Designing a minibinder against a MoaD/ThiS family protein

A valine near the end of the target chain is the landmark of this binding site. It sits in a C-terminal tail, just after a pair of prolines, and side chains from both the first and second helices of the binder gather around it. The target is a MoaD/ThiS family protein from Aquabacterium sp., and the binder is a helical minibinder of 68 residues. All structures and binding effects described here are computed predictions, not laboratory measurements.

Target sequence: MKITVRYFAQVRELLGPGEDLHWLADATDVPATVGELRQWLIGRSPQHAQALDASLPLRAACNQLMCSAQEPLPGGAEIAFFPPVTGG

Starting binder: PTPEQARIMGRMYRELMRYLRRLQRYGLSEEAARFLLKFHRAQDAVDMARARSLVEQARELLAEAEAQ

Co-folded model of the target and the binder:
């Protein structure tokens, strides 16, 4: 399975513009939803854990459409993470 | 982006955020989120014309919301 991740704003400052992710066909820990993807990424490094921490109110999009953590991950999807509009 | 483009993009971002915060107060939070996502993508592409167009569209939507 292949997923492209994009990071914006403060997430981008910590992790860069994005990353390409690949899971082999026999992989056992493949995330099935956007929320599981975020948790999988949190486990990659201290920098990922900081940037994507579960307590942060990040927004997500799948293929440029706003989505929830329950959104399924189709192969080849582009997933974005970014902070919300603040100060409102 | 050049230093000048970065300064202009920064001003556009601040202007956009003013409009998006007001859109949220009018109950248009999903519209605001979509504008923000599109602006981030235009910023990454250094697409100055698209970034400006998004700011103008957000202002127009806000004006429509305020007129109701």
């Amino acid at each position: 399975m292949k997923i492209t991740v994009r990071y914006f704003a403060q997430v981008r400052e910590l992790l860069g513009p994005g990353e390409d992710l690949h899971w082999l066909a026999d992989a056992t820990d493949v995330p099935a939803t956007v929320g599981e993807l975020r948790q999988w990424l949190i486990g990659r490094s201290p920098q990922h854990a900081q940037a994507l921490d579960a307590s942060l109110p990040l927004r997500a999009a799948c293929n440029q459409l706003m989505c929830s953590a329950q959104e399924p991950l189709p192969g080849g999807a582009e997933i974005a993470f970014f902070p919300p509009v603040t100060g409102g | 982006p050049t230093p000048e483009q970065a300064r202009i993009m920064g001003r556009m971002y601040r202007e956009l955020m003013r409009y998006l915060r007001r859109l949220q107060r009018y109950g248009l939070s999903e519209e605001a989120a979509r504008f923000l996502l599109k602006f981030h993508r235009a910023q990454d592409a250094v697409d100055m014309a698209r970034a400006r167009s998004l700011v103008e569209q957000a202002r127009e939507l806000l004006a429509e919301a305020e007129a109701q």

The valine is target V85, and at the start it is surrounded by binder M17, L20 and Q24 from helix 1 and L36 from helix 2. Helix 2 also crosses the target's strands and neighboring loops, where hydrophobic F8, M66 and F82 lie among polar R12, R59, Q64 and E78. Each candidate is made from the best design so far, called the reference, and compared with it. The starting binder is the first reference.

Candidate 1. The substitution A33→N replaces a helix 2 alanine that rests against target M66. The candidate scores far above the starting binder and becomes the reference. N33 touches target R59 and P84 and hydrogen-bonds to the backbone of V85, while binder L37 shifts from target F8 to A61. The likely benefit is that a short amide reaches a backbone polar group that a methyl cannot satisfy, helping to hold the tail in place.

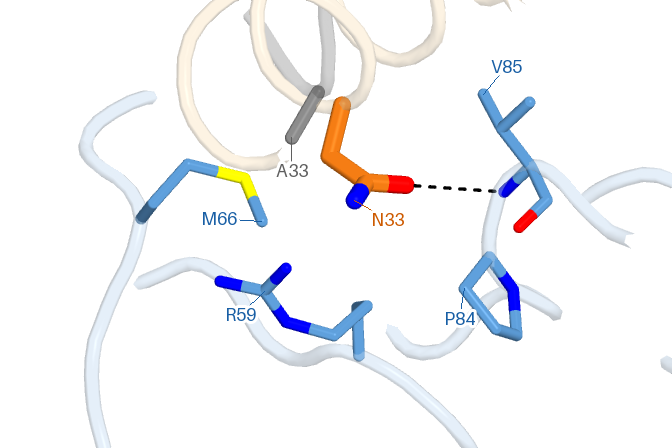
Binder A33→N beside target R59, M66, P84 and V85, with the old side chain in gray, the new one in orange and target residues in blue. The close-ups each come from a single predicted structure, whose polar contacts are dashed; the text follows the consensus of the predictions, so the two can differ.

Candidate 2. Helix 2 receives R34→Q and H40→Y, where the arginine only grazes target M66 and the histidine lies against F8 and F82. The score is about level with the reference, and neither substitution is kept. Q34 contacts M66 and hydrogen-bonds to the backbone of target Q64 and M66, while Y40 adds target A9 to the histidine's partners. The contacts do not explain why these additions bring no gain.

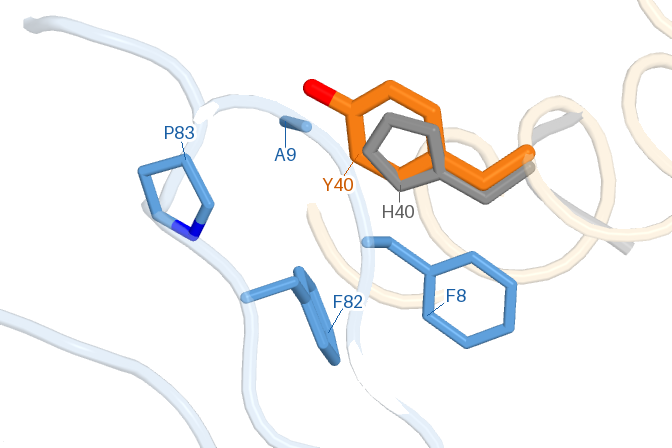
Binder H40→Y with target F8, A9, F82 and P83.

Candidate 3. R34→Q now comes with R41→Y, further along helix 2. R34 brushes target M66, and R41 leans on Q64 and forms a salt bridge with E78. The pair is far superior by the score, and both enter the reference. Q34 settles against M66, while Y41 spreads across target R6, F8, Q64 and E78 and hydrogen-bonds to E78. Tyrosine offers a broad ring while still giving the glutamate a polar partner, which may explain the gain, although this candidate cannot separate the two substitutions.

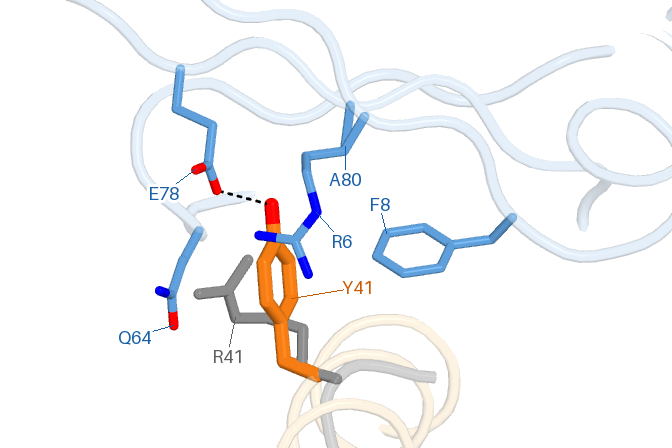
Binder R41→Y among target R6, F8, Q64, E78 and A80.

Candidate 4. Q34→Y puts an aromatic ring in place of the glutamine that contacts target M66. Predicted affinity is essentially unchanged, and the reference keeps Q34. The tyrosine finds no lasting partner on the target, which suggests that the contact from position 34 contributes little.

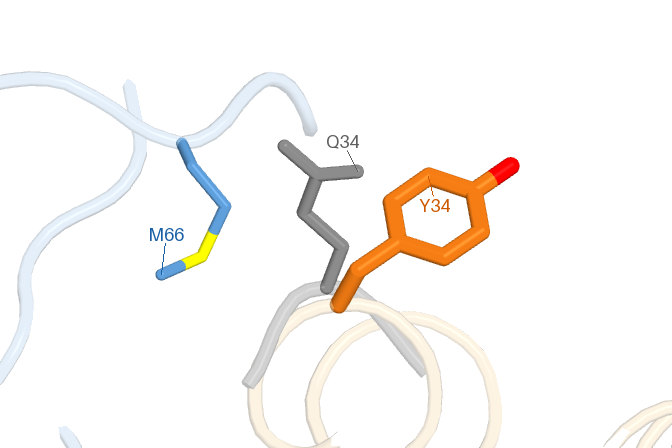
Binder Q34→Y next to target M66.

Candidate 5. Y41→H gives a smaller ring to the position that covers target R6, F8, Q64 and E78. It scores below the reference. Histidine still touches F8 and Q64 but loses R6 and E78, including the hydrogen bond. It is probably too short to span the patch as tyrosine does.

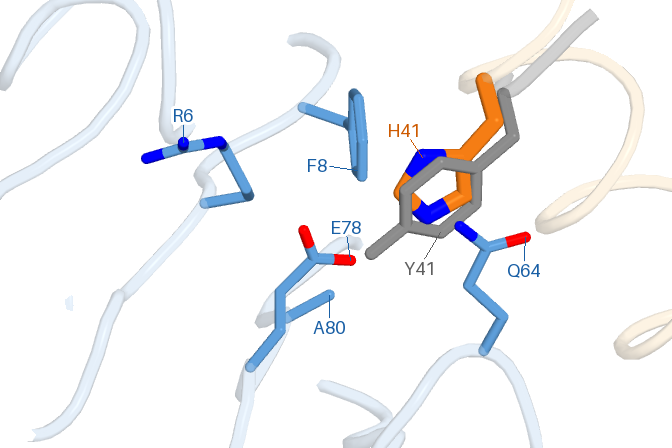
Binder Y41→H with target R6, F8, Q64 and E78.

Candidate 6. N33→Y and L36→K alter neighboring turns of helix 2. In the reference, N33 touches target P84 and bonds to the V85 backbone, and L36 lies against F82 and V85. The combination is expected to reduce affinity greatly. Y33 contacts target R59, M66, P84 and V85 without the backbone bond, and binder Q24 loses its own hydrogen bond to V85. K36 keeps the leucine's partners, adds P84 and bonds to the backbone of target P83. Either the lost bonds or a charge placed in hydrophobic surroundings could be responsible.

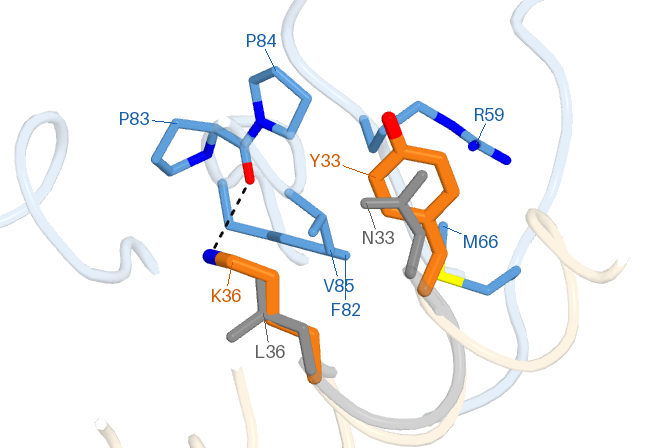
Binder N33→Y and L36→K with target R59, M66, F82, P83, P84 and V85.

Candidate 7. L20→M changes a helix 1 leucine touching target V85, and Y41→K replaces the ring over R6, F8, Q64 and E78. The candidate is far inferior by the score. No reliable bound arrangement emerges, so there are no new contacts to interpret. Losing the tyrosine is a plausible cause, but the methionine may also contribute.

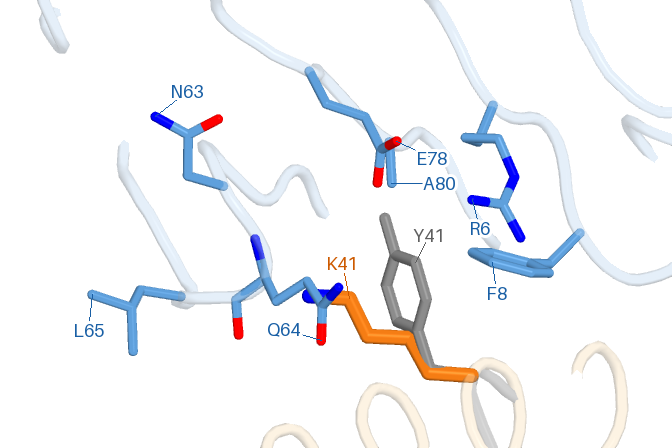
Binder Y41→K, overlaid on the reference pose, near target R6, F8, Q64 and E78.

Candidate 8. E30→N and Y41→L change two helix 2 residues, the glutamate paired with target R59 and the tyrosine bonded to E78. The result scores below the reference. N30 holds R59 by a hydrogen bond instead of a salt bridge, and binder N33 also reaches R59, but L41 touches only target Q64. The missing charge pair and the reduced coverage are both possible costs.

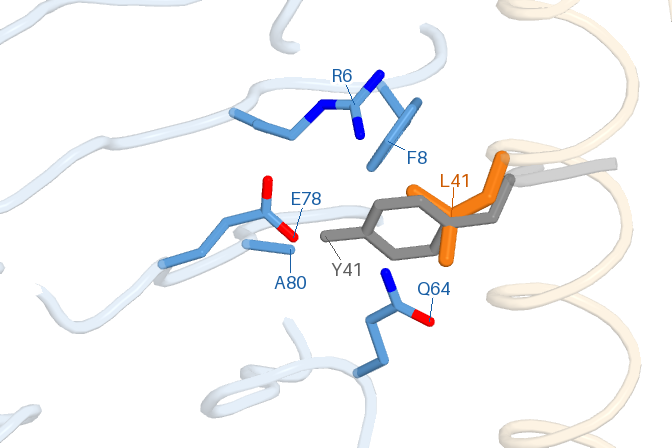
Binder Y41→L facing target R6, F8, Q64 and E78.

Candidate 9. L20→Y enlarges a helix 1 side chain that sits against target V85. This is expected to reduce affinity. Y20 keeps that contact and hydrogen-bonds to the V85 backbone, but binder N33 loses both its bond there and its contact with P84, and binder Q24 no longer nestles against V85. The larger ring seems to gain its interaction by disturbing more useful ones nearby.

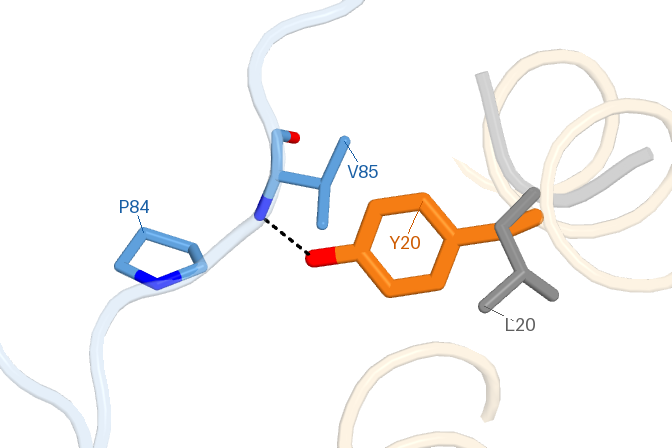
Binder L20→Y beside target P84 and V85.

Candidate 10. Y41→A trims the side chain spanning target R6, F8, Q64 and E78 to a methyl group. The candidate scores far below the reference. Alanine makes no persistent contact with the target. Because nothing else is substituted and alanine suits helices well, this is good evidence that the tyrosine side chain itself supports much of the predicted binding.

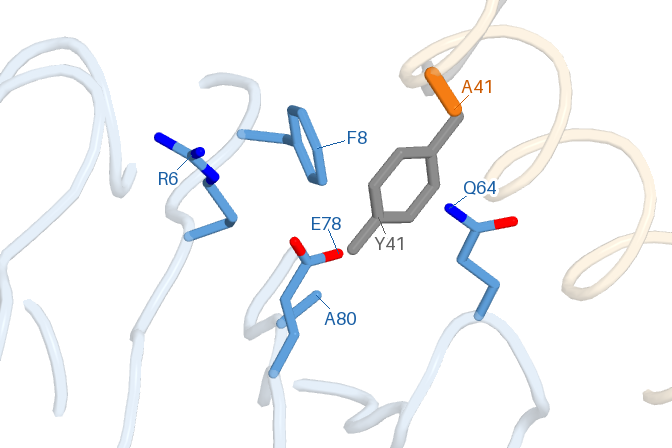
Binder Y41→A with target R6, F8, Q64, E78 and A80.

Candidate 11. N33→Y is combined with Y41→W, replacing the residues that hydrogen-bond to the target's V85 backbone and to E78, respectively. By the score, the pair is far inferior. W41 covers the same residues as tyrosine but lacks the bond to E78. Y33 does bond to V85 this time, yet binder Q24 loses its V85 bond, E30 its salt bridge with target R59, and L36 its contact with V85. Crowding around position 33 may therefore be costly even when its own bond survives, though the tryptophan's share is unknown.

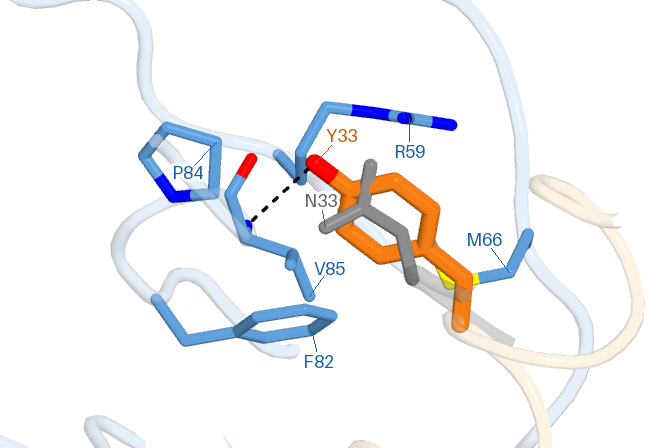
Binder N33→Y among target R59, M66, F82, P84 and V85.

Candidate 12. Y41→P places proline in helix 2, where tyrosine contacts target R6, F8, Q64 and E78. It is expected to reduce affinity sharply, and the complex cannot be modelled with confidence. Proline removes the aromatic ring and lacks the backbone NH used in helical hydrogen bonding, so it may also distort the helix.

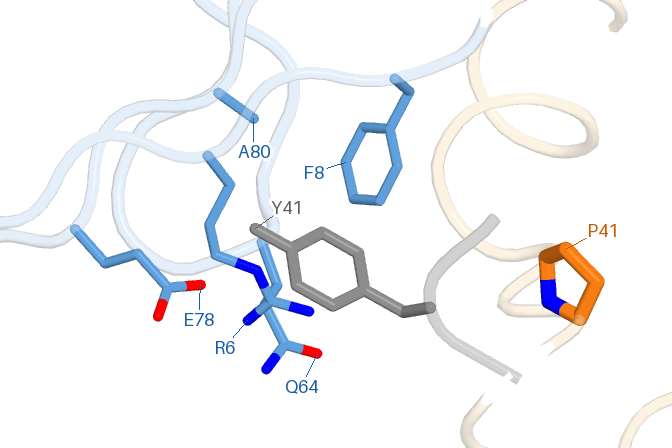
Binder Y41→P, overlaid on the reference pose, with target R6, F8, Q64 and E78.

Candidate 13. M17→F in helix 1 and L36→S in helix 2 both change neighbors of target V85, with L36 also touching F82. The candidate is inferior by the score. F17 maintains contact with V85, whereas S36 hardly reaches it and loses F82. A small polar serine probably leaves a hydrophobic gap, although its effect is not separated from that of F17.

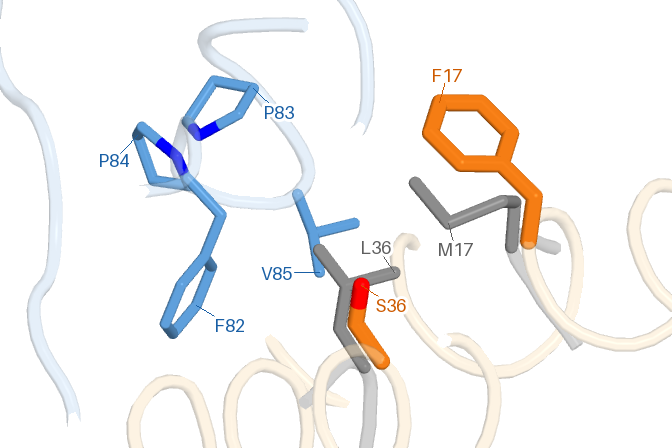
Binder L36→S and M17→F around target F82, P83, P84 and V85.

Candidate 14. N33→F alone replaces the asparagine that touches target P84 and bonds to the V85 backbone. It scores far below the reference. The ring contacts target R59, M66, P84 and V85 but cannot make the hydrogen bond, and binder Q24 loses its V85 bond as well. Wider contact apparently does not compensate for a compact polar fit.

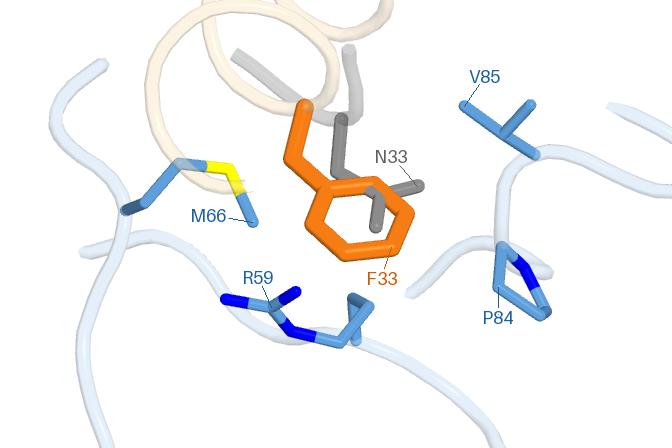
Binder N33→F with target R59, M66, P84 and V85.

Candidate 15. Q24→V in helix 1 accompanies H40→Y in helix 2. Q24 touches target V85 and bonds to its backbone, while H40 rests on F8 and F82. The pair is expected to enhance affinity, and both join the reference. V24 gives up the bond but lies along target V85, T86 and G87, and neighboring binder R25 now contacts G87 and bonds to its backbone. Y40 keeps the histidine's partners. Since H40→Y is also part of the neutral candidate 2, the longer hold on the tail is a tempting explanation, but neither substitution is tested alone.

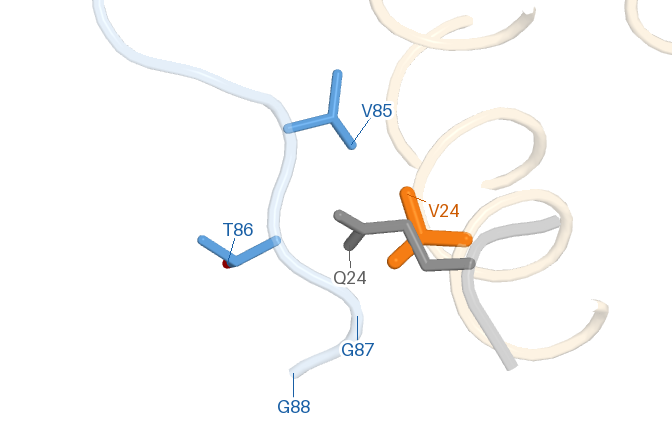
Binder Q24→V alongside target V85, T86, G87 and G88.

Candidate 16. E30→I and A32→K fall early in helix 2, where E30 forms the salt bridge with target R59 and A32 touches V85. The candidate is far inferior to the updated reference by the score. I30 merely skims target M66, K32 stays against V85, and binder R25 loses its bond to G87. Removing an acid and adding a base plausibly makes this region a poorer match for the positive R59, with the cost of each unresolved.

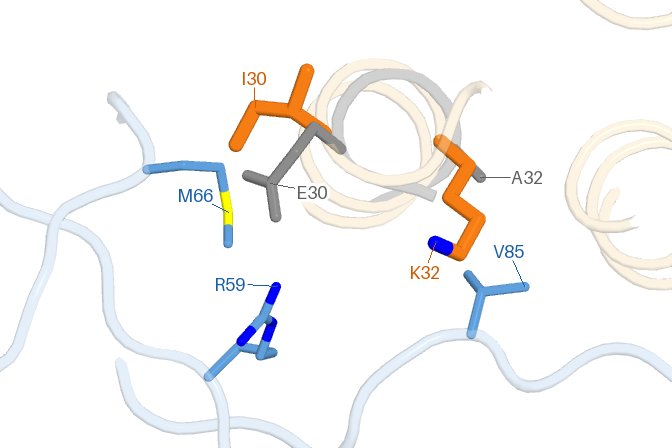
Binder A32→K and E30→I near target R59, M66 and V85.

Candidate 17. R21→W replaces a helix 1 arginine that, in this reference, only brushes target V85, T86 and G87. The score is about the same, so R21 stays. W21 lies against V85, but binder M17 loses its contact there and R25 lets go of target G87. The gain and the losses may simply cancel.

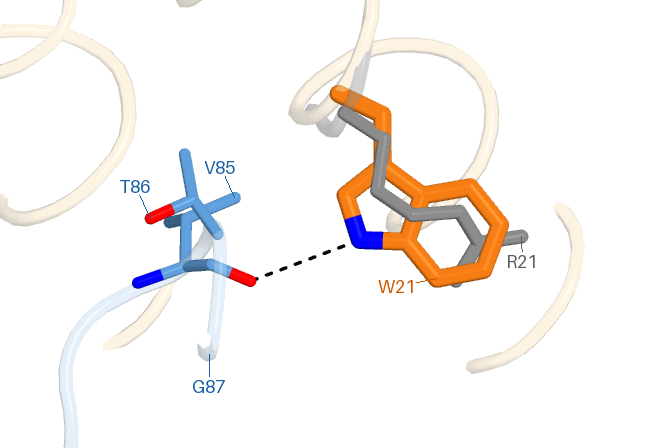
Binder R21→W beside target V85, T86 and G87.

Candidate 18. R25→H changes the helix 1 arginine bonded to target G87, and N33→W changes the asparagine that touches M66 and P84 and bonds to V85. Together they score far below the reference. H25 has no stable target contact, and W33 meets R59, M66, P84 and V85 without a hydrogen bond. Binder V24, A32 and L36 also lose contact with target T86, V85 and F82, respectively. This fits the crowding inferred for other rings at position 33, although losing R25 may add to it.

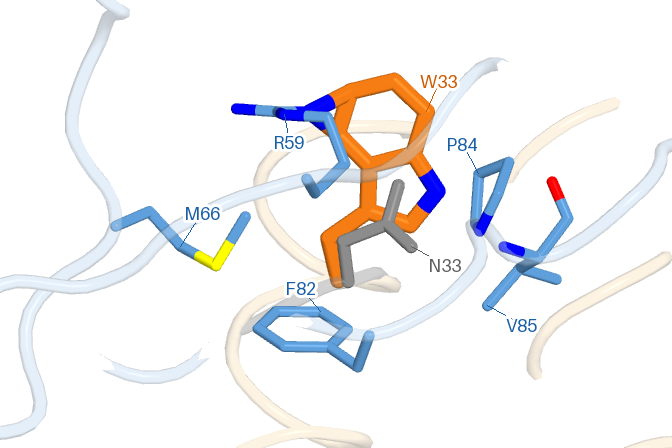
Binder N33→W among target R59, M66, F82, P84 and V85.

The best design overall is candidate 15, which carries Q24→V, A33→N, R34→Q, H40→Y and R41→Y. It scores far above the starting binder, and its interface is predicted with confidence.

Final binder: PTPEQARIMGRMYRELMRYLRRLVRYGLSEEANQFLLKFYYAQDAVDMARARSLVEQARELLAEAEAQ

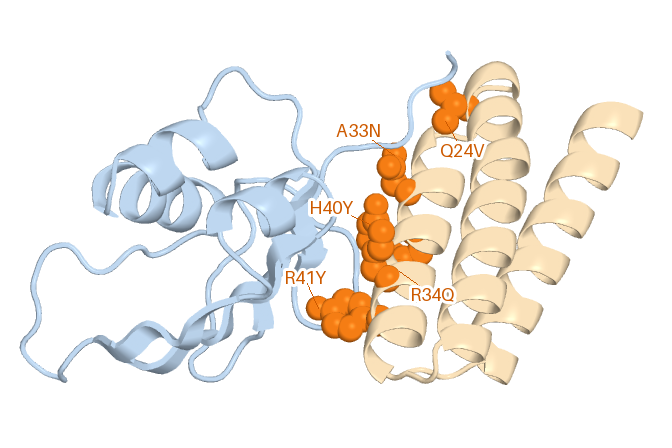
The whole final complex, with the target in pale blue, the binder in pale orange and the side chains that differ from the start as orange spheres.

For this target, the predictions most clearly favor two side chains on binder helix 2. Position 33 calls for a compact asparagine that hydrogen-bonds to the backbone of target V85. Position 41 calls for tyrosine, which covers target R6, F8 and Q64 and bonds to E78. Between them, the best design places L36, L37 and Y40 against target F82 and its neighbors. At either end, binder E30 pairs with target R59 and binder D44 with R6 and R12. Support for these is less direct, since L37 and D44 are never varied and the others change only in pairs.

Along the target's tail, the predictions favor modest hydrophobic side chains around V85, namely binder M17, L20, V24, A32 and L36, with R25 reaching the backbone of target G87. Binder positions 21 and 34 tolerate the substitutions tried. The changes to avoid are aromatic rings at 33, tyrosine at 20 and replacement of Y41, and, more tentatively, polar residues at 36 or loss of the acid at 30. A new contact is best judged together with the neighboring contacts it displaces.